Nanobody swaps against the DNA translocase FtsK

The surface this nanobody covers on Marinobacter FtsK combines helical faces, a loop near the N-terminus and an exposed strand near the C-terminus. All structures and outcomes here are computed predictions, and real binding may differ.

Target sequence: MSELQSYEDGSTDPFYSDAVQLVIERGRPSVSYVQRKLKLGYNRAWRMIEAMQRQGIIDQAGPDGKVIAGASKGNEK

Starting nanobody: QVQLQESGGGLVQPGGSLRLSCAASGSIFGINAMGWYRQDPGKGRELVALILSDDLLVYAGSVKGRFTISRDNAKNTVYLEMSSLKPEDTAVYYCNAYKGSFVDSAYAFWGQGTQVTVSS

Computed backbone of the complex, before any changes:
């Protein structure tokens, strides 16, 4: 018996790190921005934003959210 | 099902350095992020540093430039090198691992915490 509706953890999405970078560069957790930049549906982009909240990258999902973290690529020269 | 073993905490003077280690064992297949959080009494845990599966590094603004997260995949170990430590960095530091799925809810696993105290 599946106890879950078709909910997916956004942190497992192959585009997750790209979405994190976009949110941090934008300075706010904009679902529409992630959708446009990555050409994804609303629910998929929203699940990635929600995962950022769970990981503490943003303080809350939604238009009033703030980005709390910065990012860099680990193996950048 | 994922065990996280932390080490490296302690007491240091302001301006000092520490290196935290966190070794993951058990059912580690599918871990897609590891990192460090810290907690003051009476507050929630706040992100300190996170490393994603593609090596994107994420830092809290308050520690950027002073702390460095890294990973040794052969040892399933994540490190936090802390430098230029300040009294406000005093906290219990928790290692964290995220193991998620497109089908089920994500699982977050936590270590027991290691105390870092920065005091003269």

Numbering is sequential along each chain, not by an antibody scheme. Initially, the binder's CDR2 rests against the target helix bearing Ser17 and pairs with the strand around Ser72. Its framework meets target Gln55, Gly56 and Ile57, while CDR3 reaches target Asp9. Each mutant is made from, and compared with, the best design so far, called the incumbent.

What does S53N+F102Y do?

Result: Predicted binding is essentially unchanged, so the incumbent stays. Neither serine nor asparagine at CDR2 position 53 steadily touches the target. In CDR3, Phe102 only grazes target Tyr7, whereas tyrosine lies against target Asp13 and Pro14, without a net benefit.

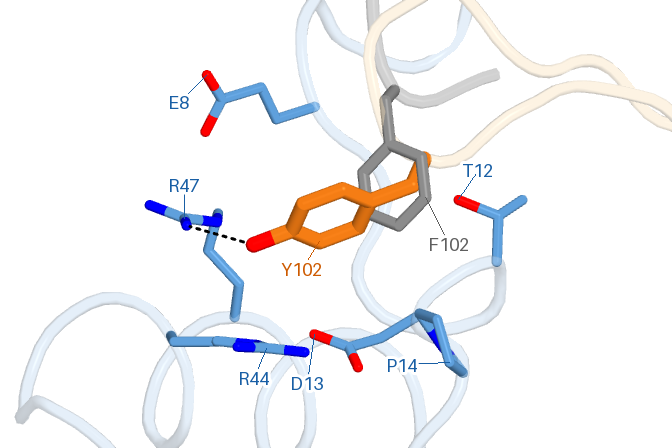
F102Y, with the old side chain gray, the new one orange and target residues, including Asp13 and Pro14, blue. Only one of the repeated predictions is pictured each time, with dashes for its possible hydrogen bonds; a bond that most other predictions lack is treated as absent in the text.

How does L57I+V58I in CDR2 fare?

Result: It brings a large predicted loss and is dropped. Binder Leu57 makes a backbone hydrogen bond with target Ser72 and rests on Gly74, while binder Val58 skims the nearby surface. The mutant cannot be placed reliably. Altered branching and bulk may disturb strand pairing, but neither swap is isolated.

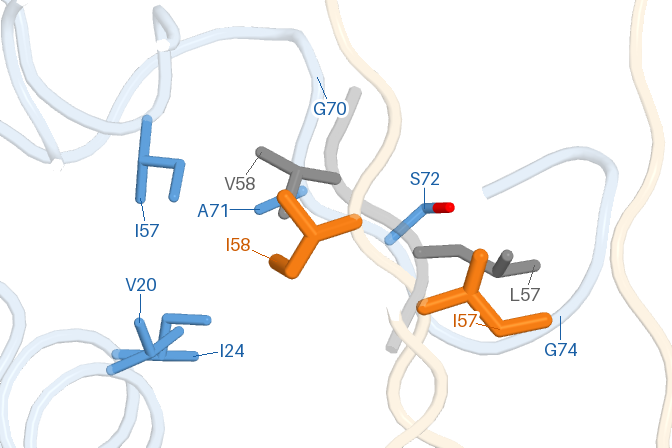
L57I+V58I beside target Val20, Ile57, Ser72 and Gly74.

What follows from G100L+F102N in CDR3?

Result: The modelled interaction gets far weaker, and the incumbent stays. Binder Gly100 lightly brushes target Asp9 and Thr12, as Phe102 does target Tyr7. Leucine might not fit where glycine sits, though the mutant yields no dependable pose to check this against.

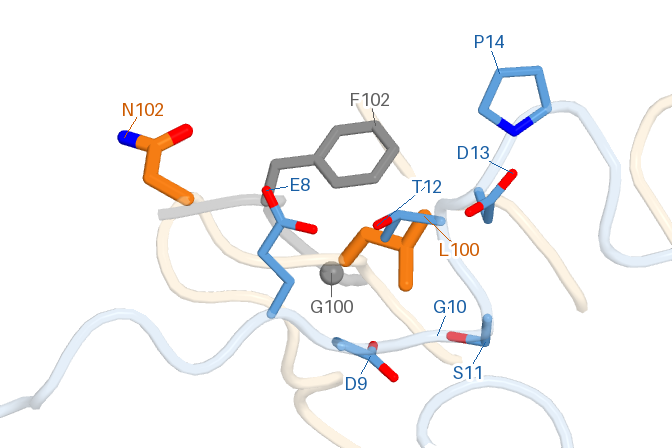
G100L+F102N laid onto the incumbent's pose, near target Asp9, Thr12 and Asp13.

What happens with Y59T in CDR2?

Result: This swap is predicted to strengthen binding greatly and is carried forward. Threonine keeps tyrosine's backbone hydrogen bond with target Gly70, and binder Gly61 adds another with target Ile68. Binder Leu56 and Val58 settle against target Ala71 and Ile57 respectively, although binder Asn32 loses a hydrogen bond to target Ser11. A smaller, strand-favoring residue plausibly lets the pairing extend.

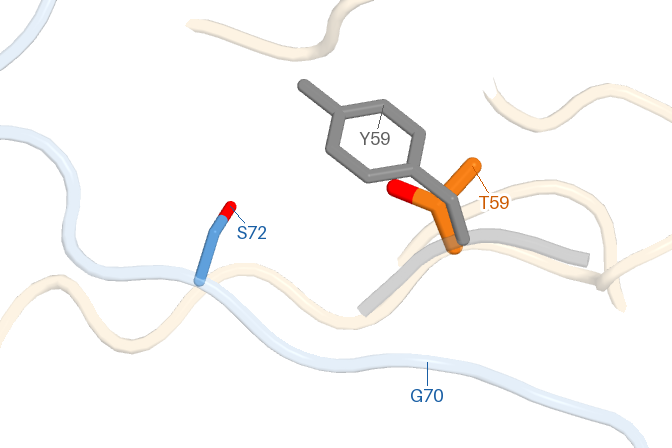
Y59T next to target Gly70 and Ser72.

Does Y107V in CDR3 change anything?

Result: Predicted binding stays about level, and the swap is not kept. Valine lacks tyrosine's contact with the target's N-terminal segment. New hydrogen bonds, from binder Asp54 to target Lys73 and binder Ser105 to target Tyr7, may compensate.

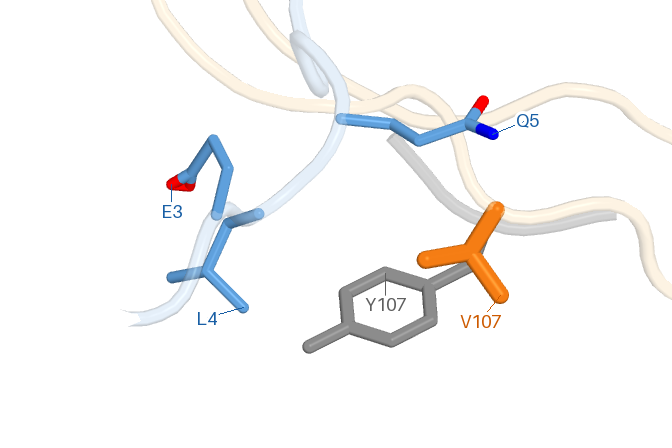
Y107V with target Glu3, Leu4 and Gln5.

How does Y98N in CDR3 compare?

Result: It outperforms the incumbent in silico and replaces it. Tyr98 leans on target Gln55, while the smaller, polar asparagine just reaches target Ser11. An amide may suit this polar spot better than a ring, but the contacts do not clearly explain the gain.

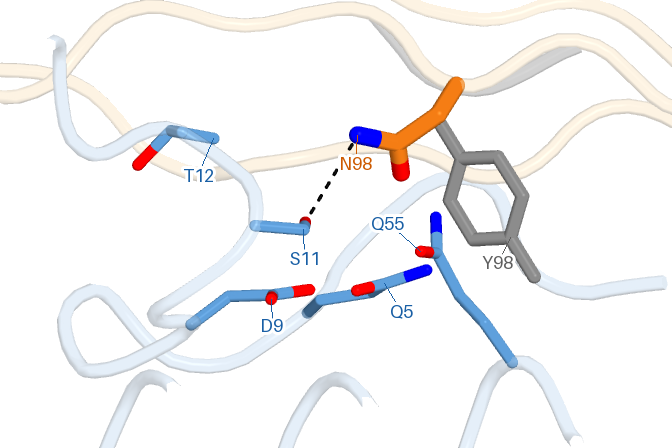
Y98N near target Ser11, Thr12 and Gln55.

What is the effect of F102R+Y107V?

Result: Predicted binding is reduced, so both swaps are discarded. Binder Phe102 has no stable partner here, whereas arginine lies against target Tyr7 and forms a backbone hydrogen bond with Glu8. Val107 loses tyrosine's contact with target Glu3. Since Y107V alone is neutral in an earlier background, suspicion falls on the arginine or the combination, despite the added contacts.

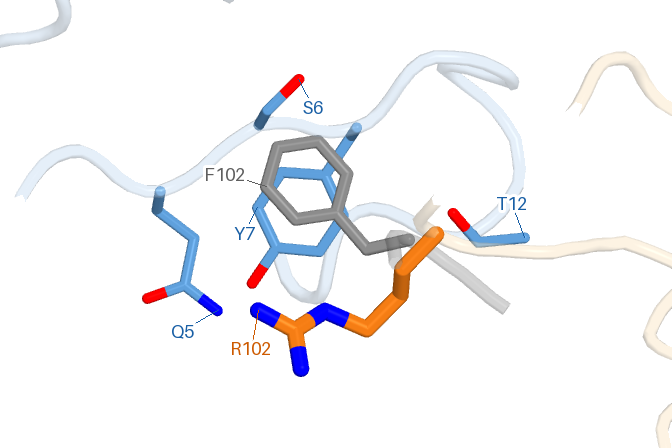
F102R near target Ser6 and Tyr7, with the old binder laid onto the new pose.

What does V58P do in CDR2?

Result: It is predicted to weaken binding sharply and is rejected. Binder Val58 sits against target Ile57, between two binder residues that pair with the target strand. With proline, no reliable pose emerges, perhaps because its constrained backbone and missing amide hydrogen distort the binder's strand.

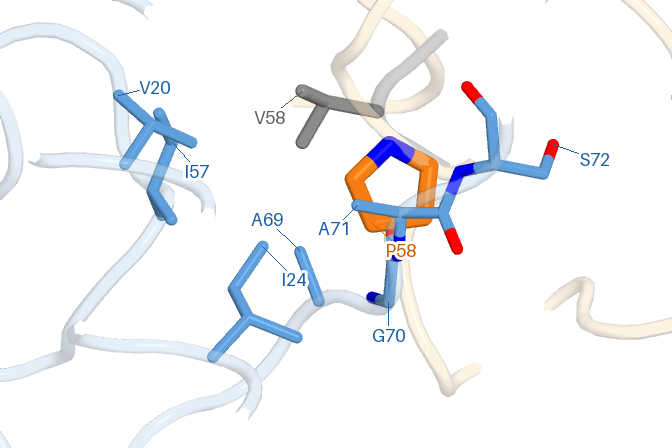
V58P laid onto the incumbent's pose, among target Val20, Ile57 and Ala71.

How does D54N in CDR2 turn out?

Result: There is no clear predicted gain or loss, and Asp54 remains. Asparagine preserves the hydrogen bond to target Ser17 and adds one from its backbone to target Lys73. The negative charge therefore seems dispensable.

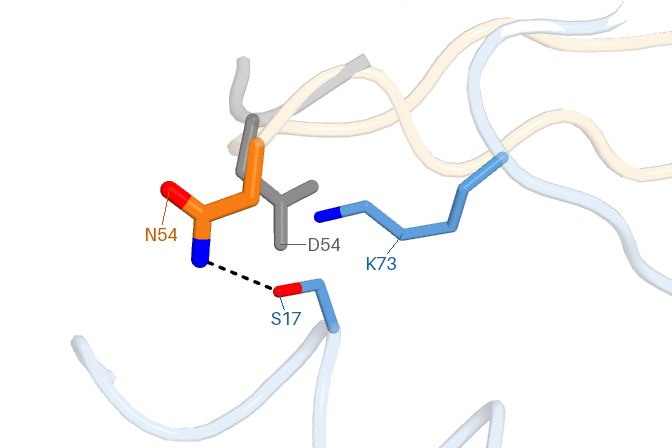
D54N with target Ser17 and Lys73.

What comes of D55G+V103G?

Result: Predicted binding is improved, making this the incumbent. In CDR2, Gly55 gives up aspartate's backbone hydrogen bond with target Gly74. In CDR3, position 103 shifts its glancing contact from target Tyr7 to Glu8 and Thr12, and binder Phe102 now nestles against target Thr12 and Arg44. Glycine's flexibility may help seat the ring, though neither swap can be credited alone.

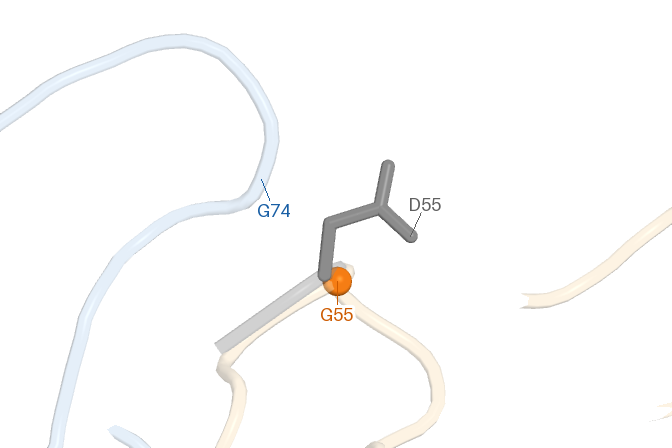
D55G beside target Gly74.

How does L57T affect the design?

Result: The modelled interaction gets weaker, so binder Leu57 stays. Threonine retains the backbone pairing with target Ser72 and adds a hydrogen bond to it, but loses leucine's packing on target Gly74. Binder Leu56 also leaves target Ala71, and Phe102 leaves target Arg44. The polar bond apparently cannot repay the lost packing.

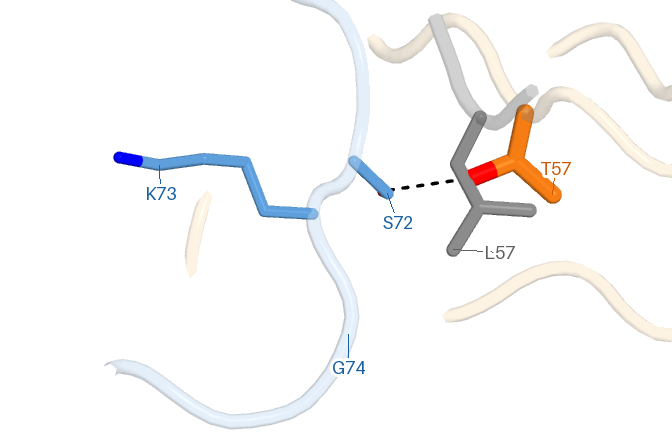
L57T alongside target Ser72, Lys73 and Gly74.

What about D54Y+G100S?

Result: This mutant underperforms badly in silico and is set aside. The binder adopts a different pose, in which Tyr54 merely brushes target Gln21 and the bond to target Ser17 is gone. Ser100 hydrogen-bonds to target Asp18, whereas glycine lies by Thr12. Added bulk at either position could be responsible.

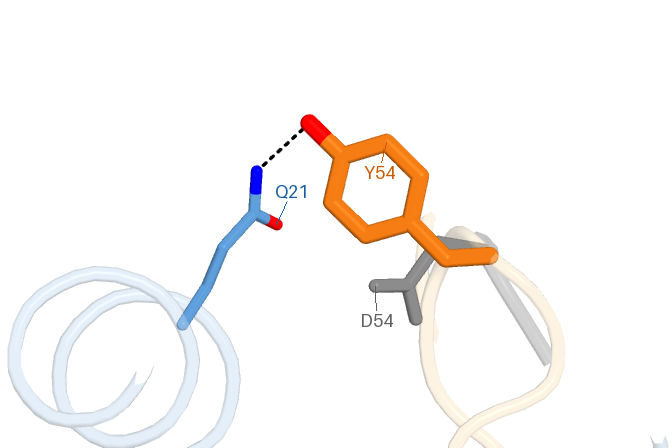
D54Y near target Gln21, with the old binder laid onto the new pose.

Where does D54S+A106P lead?

Result: The pair gives a predicted loss and is not adopted. Ser54 still hydrogen-bonds to target Ser17. In CDR3, however, Pro106 loses alanine's contact with target Asp9, and the backbone of binder Ser101 releases target Thr12. Proline may reshape the loop, although its effect is not isolated.

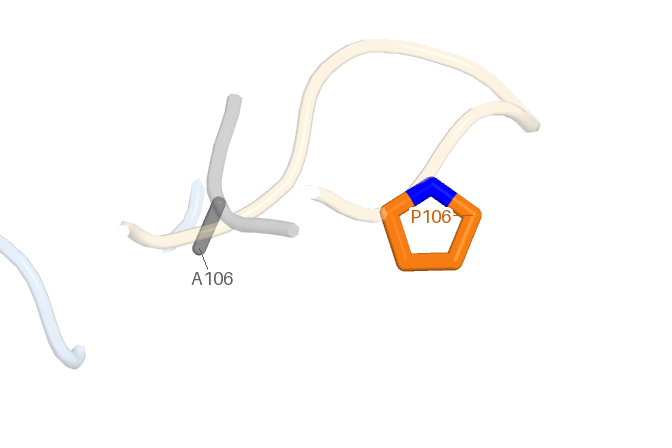
A106P, with the old binder laid onto the new pose and no target residue close enough to draw.

What does D104H in CDR3 do?

Result: The modelled interaction is about as strong as before, and Asp104 is retained. Both residues bond backbone to backbone with target Asp9, which probably explains why the side chain matters little.

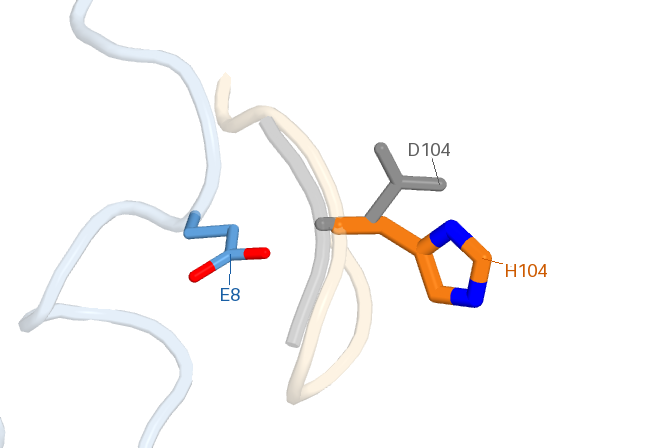
D104H near target Glu8.

How does N98Y+F102E perform?

Result: It is predicted to weaken binding, and the incumbent stands. Binder Asn98, by now hydrogen-bonded to target Ser11, reverts to a tyrosine resting on target Gln55. Phe102 covers target Thr12, Asp13, Pro14 and Arg44, while glutamate finds no lasting contact, possibly repelled by Asp13. Binder Ser101 also loses its bond to target Thr12. Both swaps may contribute.

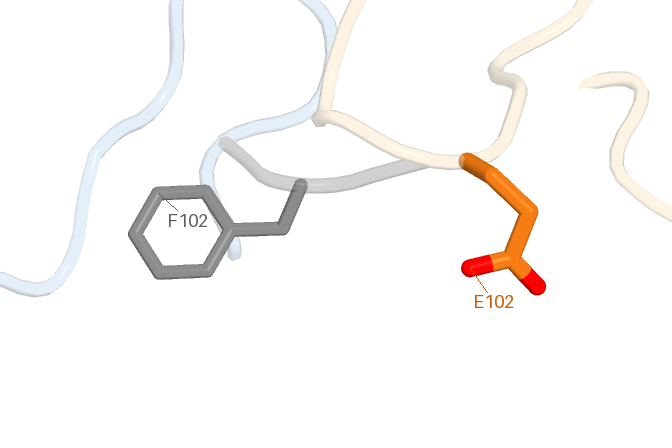
F102E, with the old binder laid onto the new pose and no target residue within drawing range.

What happens with L50I+L56F in CDR2?

Result: Predicted binding is greatly reduced, and both leucines stay. Ile50 still meets target Gln55. Phe56 keeps target Ser17, Val20 and Gln21 but trades Ala71 for Asn75, while binder Leu57 and Thr59 gain hydrogen bonds to target Asn75 and Ser72 respectively. The ring may crowd the space between helix and strand, but these contacts hardly explain so large a loss.

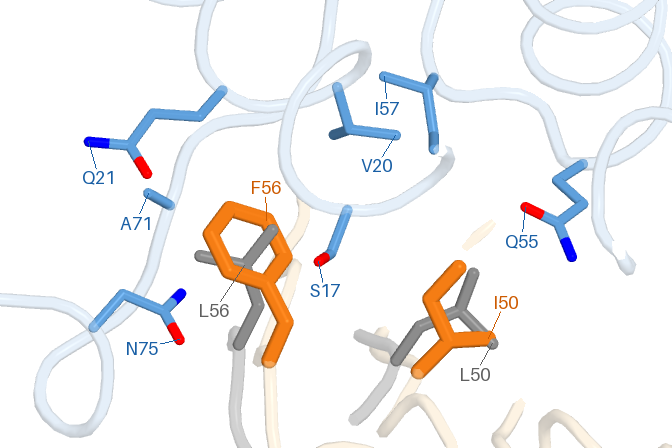
L50I+L56F among target Val20, Gln21, Gln55, Ala71 and Asn75.

What is the effect of G103R in CDR3?

Result: It roughly matches the incumbent in silico and is not kept. Glycine skims target Glu8 and Thr12, whereas arginine brings its positive charge near target Arg44. Any repulsion appears small or offset.

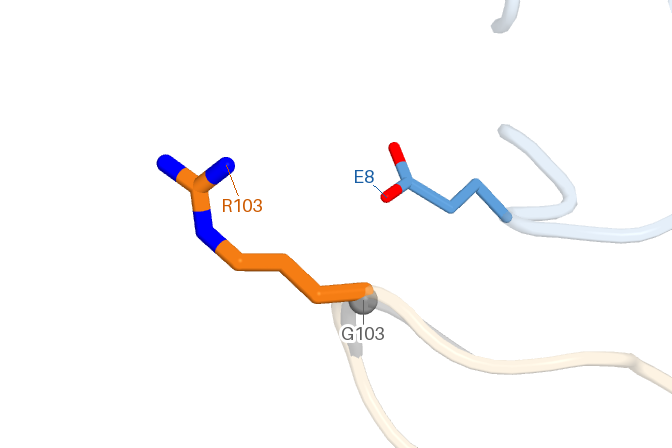
G103R near target Glu8.

The best design overall carries D55G+Y59T+Y98N+V103G. Its predicted binding is far better than the starting nanobody's, and its interface is modelled with confidence.

Final sequence: QVQLQESGGGLVQPGGSLRLSCAASGSIFGINAMGWYRQDPGKGRELVALILSDGLLVTAGSVKGRFTISRDNAKNTVYLEMSSLKPEDTAVYYCNANKGSFGDSAYAFWGQGTQVTVSS

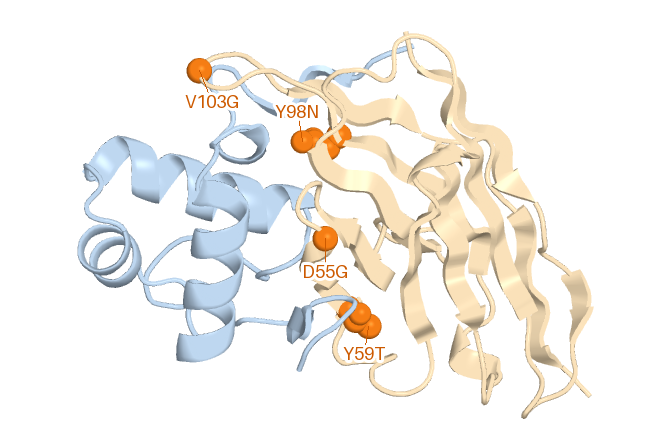
The whole final complex, with the target pale blue, the binder pale orange and side chains that differ from the start as orange spheres.

The predictions favor a binder that pairs along the target's strand, joining the backbones of binder Leu57, Thr59 and Gly61 to target Ser72, Gly70 and Ile68. Threonine at 59 gives the clearest gain. Aliphatic side chains support this pairing: binder Leu56 on target Val20 and Ala71, Leu57 on target Gly74, and Val58 on target Ile57. Binder Tyr37, Leu47 and Leu50 cover the patch around target Gln55, and binder Leu52 meets target Tyr16 and Ser17.

Elsewhere, the models prefer compact hydrogen-bonding residues: aspartate or asparagine at binder position 54 for target Ser17, and asparagine at 98 for target Ser11. An aromatic ring at 102 appears to suit the patch around target Pro14, while binder positions 103, 104 and 107 tolerate the single swaps tried. The predictions argue against proline at 58 and threonine at 57. Less certainly, because the swaps come in pairs, they disfavor isoleucine at 50, 57 or 58, rings at 54 or 56, replacing Gly100, charge at 102 and proline at 106.